A minibinder against a Yersinia tail fiber assembly protein

Target, a tail fiber assembly protein from Yersinia (possibly one domain of it): MNDIWTGTAWEIDQQALKARHIATASQQKTALINQVSDHINILHDAIAIDNQQTDIQQLAALKQYRVALMRIDPDTAPEIDWPALPQ

Starting binder, 92 residues: SKIAKKELLNDLELFEEILKEVLEGPGGEEYKKLEEKAEEKLVKAIEKAGTGEDIVKIYKILDKLLEIFVEAEKDPSKELIKEAEKLLEELD

Here is the predicted structure of the unmutated complex.
Amino acid sequence: MNDIWTGTAWEIDQQALKARHIATASQQKTALINQVSDHINILHDAIAIDNQQTDIQQLAALKQYRVALMRIDPDTAPEIDWPALPQ
Amino acid sequence: SKIAKKELLNDLELFEEILKEVLEGPGGEEYKKLEEKAEEKLVKAIEKAGTGEDIVKIYKILDKLLEIFVEAEKDPSKELIKEAEKLLEELD
Repeated sequence: MNDIWTGTAWEIDQQALKARHIATASQQKTALINQVSDHINILHDAIAIDNQQTDIQQLAALKQYRVALMRIDPDTAPEIDWPALPQ
Repeated sequence: SKIAKKELLNDLELFEEILKEVLEGPGGEEYKKLEEKAEEKLVKAIEKAGTGEDIVKIYKILDKLLEIFVEAEKDPSKELIKEAEKLLEELD
């Protein structure tokens, strides 16, 4: 690895672990936002053609979930409270 | 379409909820002026909407505005305000 003193080596290892947690959280946040955005777009398409069976309450719940995801700060990983996917 | 307009009003409430966080943060006065303009234009656009396509246009603009304001909570900038103002012009 490198020539860093033992205390410094511990700090570098913790920084690397933190960076991996942040990258994983960033990827998860992006994936979850993309997935819910696809679902929202399906419901928007149904509204555009005036489909009266469109589940408007689900649309609202999905948008609230997406905002909660947008507010996730990956820099706080691994201490992240991921919002629950609405049913 | 009446049900969709009701849901747009719910989205507007969510938009206002997010703005509370931005207004309490740095640069809040500039975002307060933008919020007042956005609310006025969004309410007018909702009232005028006659088709499902009109309603979806408003949903998409509101989605983009929400994204801008969530980003402004973290990193406010003049560029975000200009981006939001450009979106509001699409409601005209």

The site was largely helical. At one end, target H44 and D45 adjoined the nonpolar I47, A48 and I56; toward the other, target V67 and M70 lay among the basic K63, R66 and R71. The binder faced this surface with helices 1 and 3.

All structures and changes in binding described here were computed, and none was measured. Each mutant was compared with the reference, the best design up to that point.

1. I18L/V56K ranked far worse than the starting design. Binder I18, on helix 1, had rested against target V67, and binder V56, on helix 3, against target A48. The mutant could not be placed reliably on the target, so the effects of reshaping one nonpolar contact and adding charge to the other could not be separated.

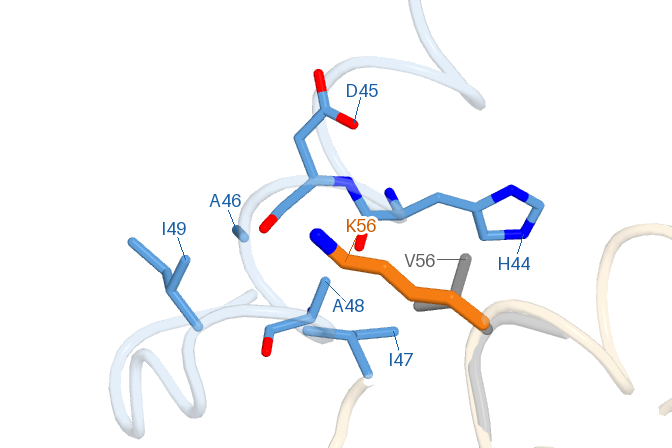
V56K overlaid on the reference pose beside target H44, D45 and A48, with the old side chain gray, the new one orange and target residues blue. The close-ups each come from a single predicted structure, whose polar contacts are dashed; the text follows the consensus of the predictions, so the two can differ.

2. E7R/I18K/E21D was predicted to be strongly deleterious. These helix 1 positions had met target I56, V67 and, marginally, R71, respectively. No dependable binding mode emerged. Lysine was plausibly a poor partner for the target valine, and the added positive charge may have been unwelcome near the basic patch.

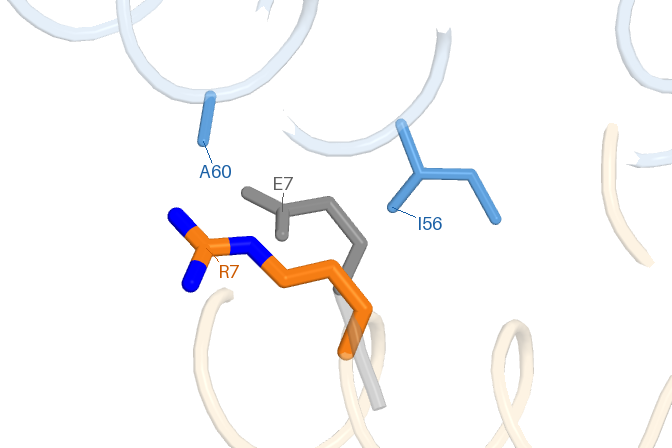
E7R with target I56 and A60.

3. E73K underperformed in silico. Binder E73, on helix 3, had formed a salt bridge with target R71. The mutant's placement was uncertain, but reversing the charge presumably turned that attraction into repulsion.

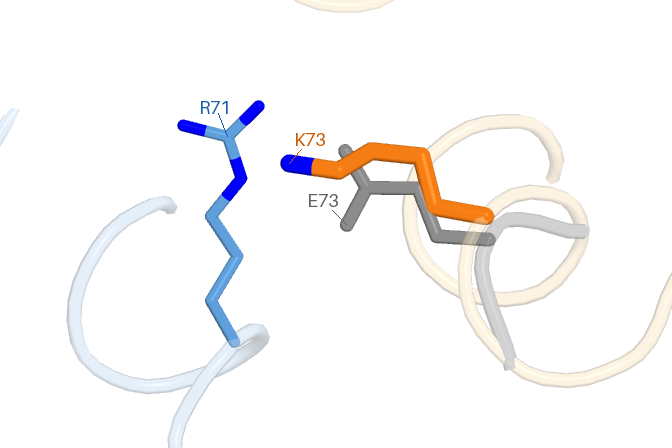
E73K overlaid on the reference pose, with target R71.

4. L14W was predicted to be neutral. On helix 1, the leucine had lain against target Q64 and V67; tryptophan kept these partners and reached target K63. The binder's N-terminal region gained contacts with target I47 and D50, while binder I3 and V56 lost their packing. Gains and losses may have cancelled, and leucine was retained.

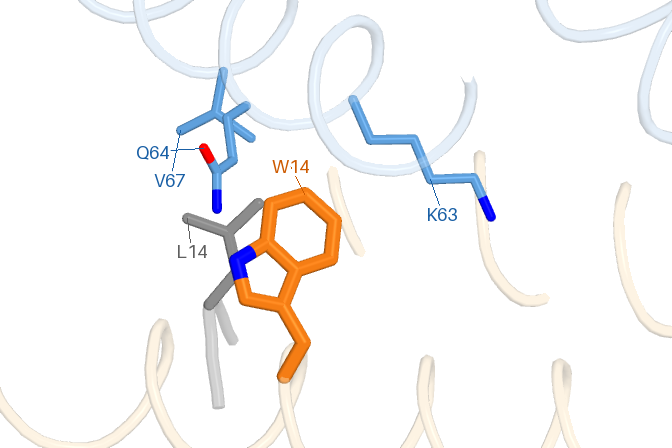
L14W among target K63, Q64 and V67.

5. L14Q/I18M scored far below the reference. Both original side chains had covered target V67. A polar glutamine and a flexible methionine probably made a poorer hydrophobic surface, although there was no trustworthy model of the complex to confirm it.

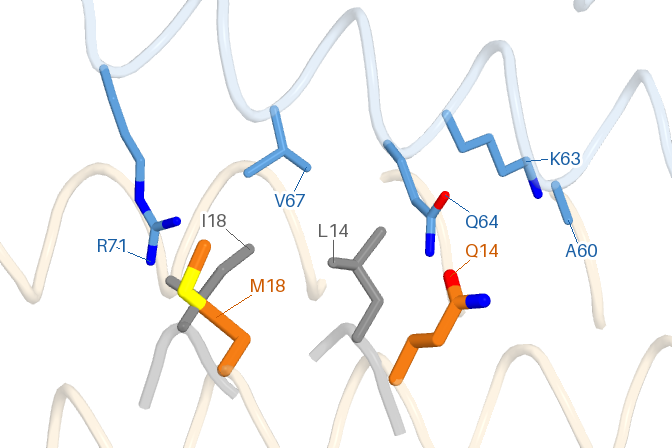
L14Q/I18M near target K63, Q64, V67 and R71.

6. G52V/V56F ranked about level with the reference. On helix 3, valine packed against target A48, which glycine had only grazed, and phenylalanine extended position 56 from target A48 to H44 as well. The extra nonpolar contact brought no clear predicted advantage, and neither mutation was kept.

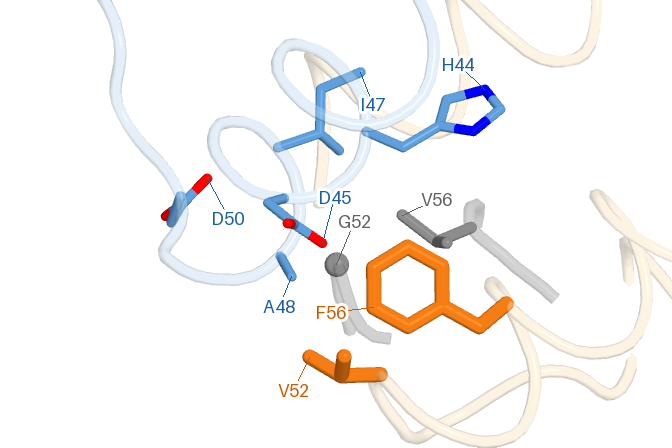
G52V/V56F beside target H44, D45, I47 and A48.

7. L42I/V56K/Y59F was computed to be highly favorable and became the reference. Binder K56 still lay against target A48 and now reached the oppositely charged target D45. Binder F59, also on helix 3, met target H44 and I47 as tyrosine had, perhaps without the cost of burying a hydroxyl. Binder position 42, on helix 2, stayed outside the interface, while binder S1 gained a hydrogen bond to target D50. No single mutation could be credited, but the presence of V56K here cast suspicion on I18L in mutant 1.

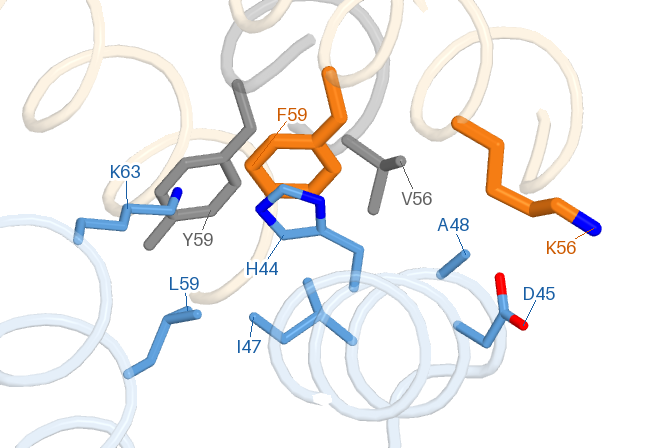
V56K/Y59F with target H44, D45, I47 and A48.

8. F59E/V70I ranked far worse than the new reference. Binder F59 had covered target H44 and I47, and binder V70, farther along helix 3, had touched target M70. No reliable complex was obtained. Placing a carboxylate against a nonpolar surface seemed a likelier cause than lengthening the valine.

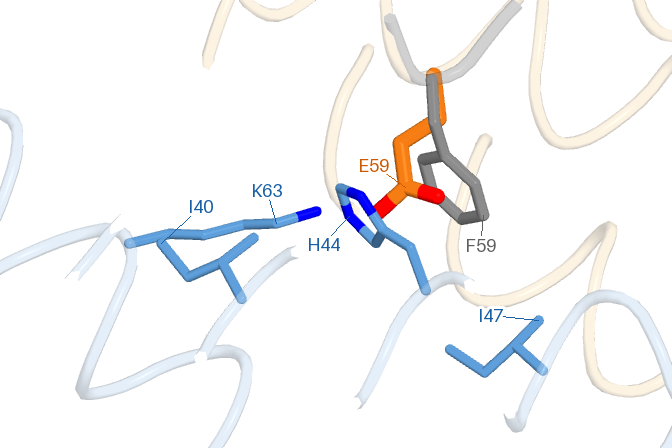
F59E overlaid on the reference pose, with target I40, H44, I47 and K63.

9. I18V/F59M underperformed badly in silico. The shorter binder V18 only brushed target V67 and R71. Binder M59 lost target I47 and scarcely reached H44, and binder I55 and K56 came away from target A48. New contacts along helix 1 apparently did not compensate for loosening both hydrophobic patches.

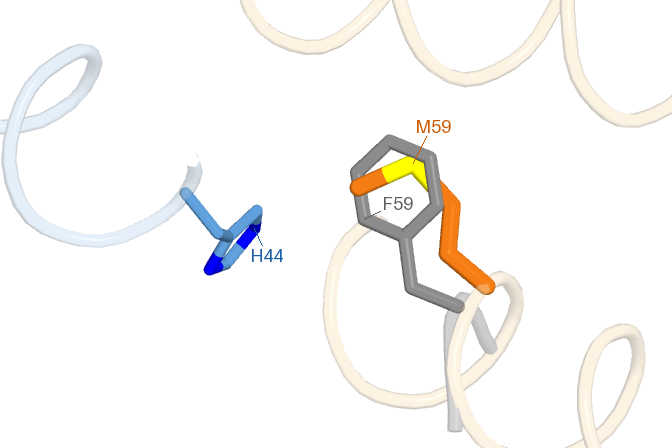
F59M near target H44, with the reference binder overlaid on the mutant pose.

10. F59M/L66F was computed to be strongly unfavorable. On helix 3, binder F66 added target M70 to the leucine's contact with target V67, but binder M59 held only target H44. The binder shifted, and its S1 lost the hydrogen bond to target D50. The repeated loss of target I47 suggested that methionine could not stand in for the ring, though bulk at position 66 may also have contributed.

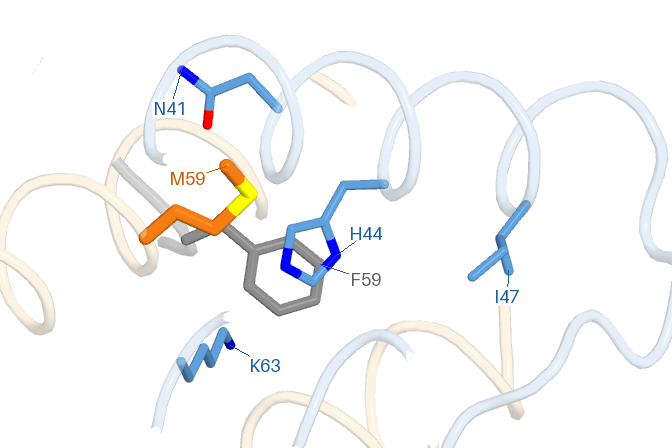
F59M with target N41, H44, I47 and K63.

11. D63Y scored far below the reference. Binder D63, in the middle of helix 3, had formed a salt bridge with target R66. The mutant had no well-defined placement; the lost charge, the much larger side chain, or both could have been responsible.

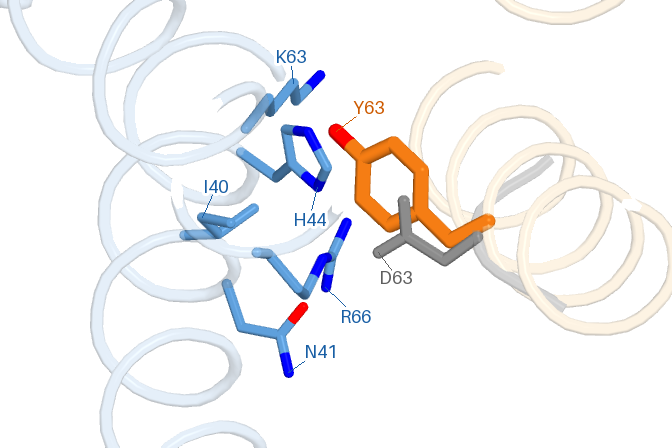
D63Y overlaid on the reference pose, with target I40, H44, K63 and R66.

12. E7A/G52P was predicted to be beneficial, and both mutations entered the reference. Alanine kept the glutamate's contact with target I56 but gave up target I47. Proline settled against target A48, where glycine had offered little, and binder I3 gained target T54 and I56. Removing a charge from nonpolar surroundings may have helped, as may a rigid proline near the start of helix 3.

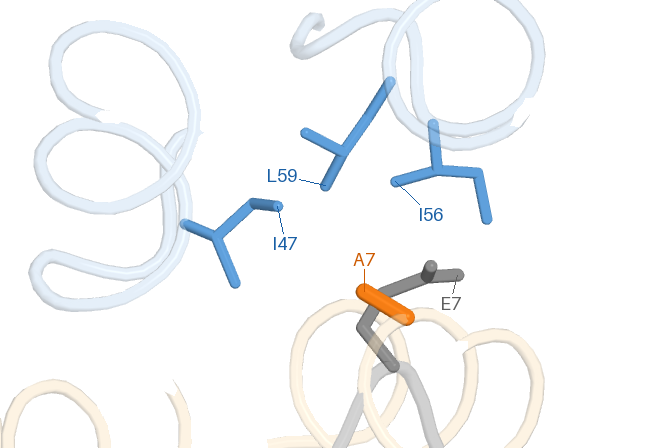
E7A with target I47, I56 and L59.

13. L66W/V70E/E73M ranked far worse. Binder W66 reached target K63 and V67, whereas leucine had made no consistent contact in this reference. Binder M73 gave up the salt bridge to target R71, which paired with binder E70 and E21 instead. Position 70 lost target V67, and binder E67 lost target M70. The contacts did not clearly explain so large a drop, although a carboxylate against target M70 may have been costly.

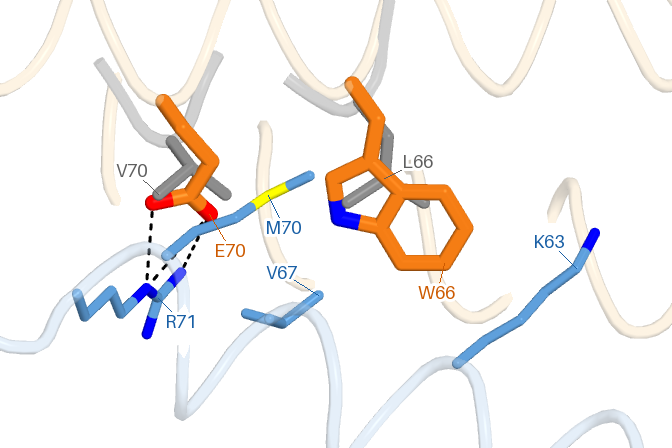
L66W/V70E with target K63, V67, M70 and R71.

14. F69A outperformed the reference in silico and replaced it. Neither side chain at this helix 3 position made lasting contact with the target, and the only gain was distant, between binder P52 and target I49. Direct contacts thus explained little; removing the ring may have let the binder's helices settle differently.

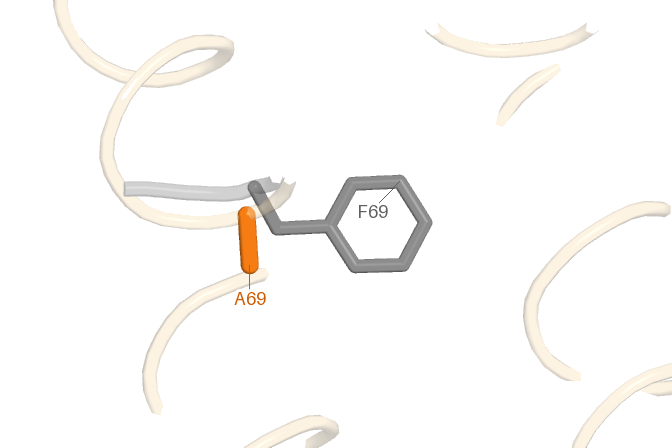
F69A, with no target residue near enough to be drawn.

15. A4V/A7F/F59I was predicted to be severely deleterious. Binder position 4, on helix 1, remained peripheral. Binder F7 spread from target I56 onto I47 and L59, the very residues that binder position 59 lost on becoming isoleucine. Binder S1 also parted from target D50. A ring supplied from helix 1 apparently could not replace the one on helix 3.

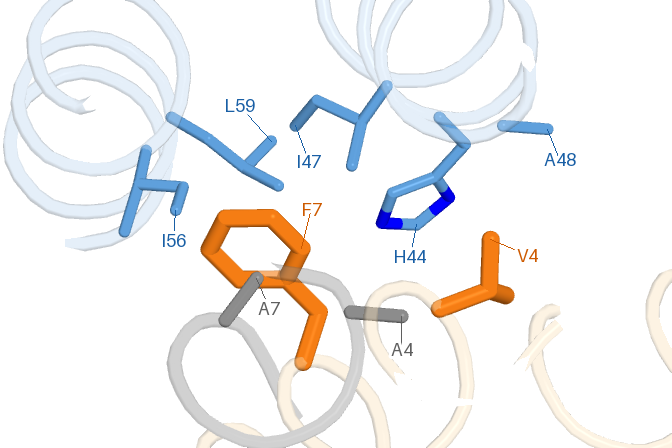
A4V/A7F with target I47, A48, I56 and L59.

16. D63N/K74M scored below the reference. The salt bridges from binder D63 to target K63 and R66 gave way to a hydrogen bond with R66. At binder position 74, late in helix 3, methionine removed a like charge near target K29 but also a hydrogen bond to the target M70 backbone. The lost polar interactions probably outweighed any relief of repulsion.

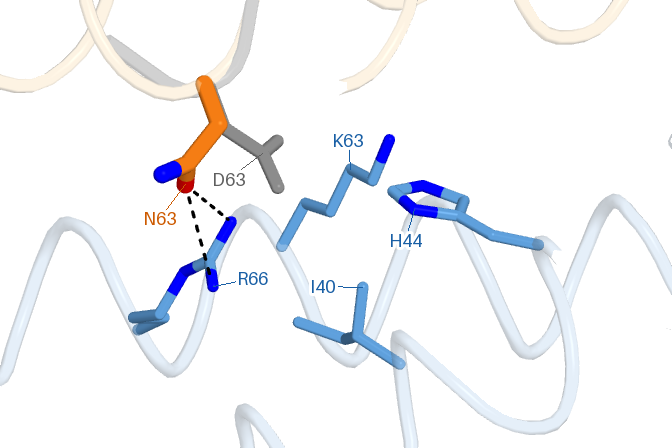
D63N with target I40, H44, K63 and R66.

The best design was mutant 14, which carried E7A/L42I/G52P/V56K/Y59F/F69A. It ranked far better than the start, and its interface was predicted with confidence.

Final binder: SKIAKKALLNDLELFEEILKEVLEGPGGEEYKKLEEKAEEKIVKAIEKAGTPEDIKKIFKILDKLLEIAVEAEKDPSKELIKEAEKLLEELD

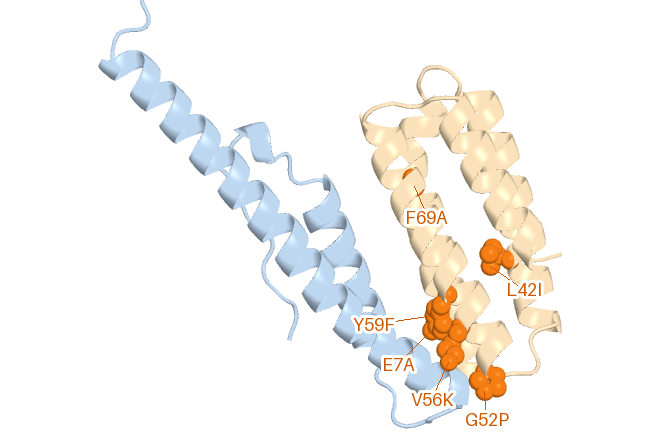
The final complex, with the target pale blue, the binder pale orange and side chains that differ from the start as orange spheres.

The predictions favored a binder that matched the target's nonpolar patches in shape and its basic residues in charge. Phenylalanine at binder position 59 covered target H44, I47 and L59, and isoleucine at 18 covered target V67. Every mutant that replaced either ranked far worse, though always with other mutations present. Single mutations supported acidic side chains at binder 63, facing target K63 and R66, and at 73, facing target R71.

Around these positions, the favored combination had alanine at binder 7, proline at 52 against target A48, lysine at 56 beside target D45, and valine at 70 against target M70. Binder position 14 accepted leucine or tryptophan, and alanine was preferred to phenylalanine at 69, outside the interface. The predictions argued against removing the acidic anchors or putting polar residues at binder 14, 18, 59 or 70. Added aromatic bulk at 7, 14, 56 or 66 made more contacts, but never came with a better rank.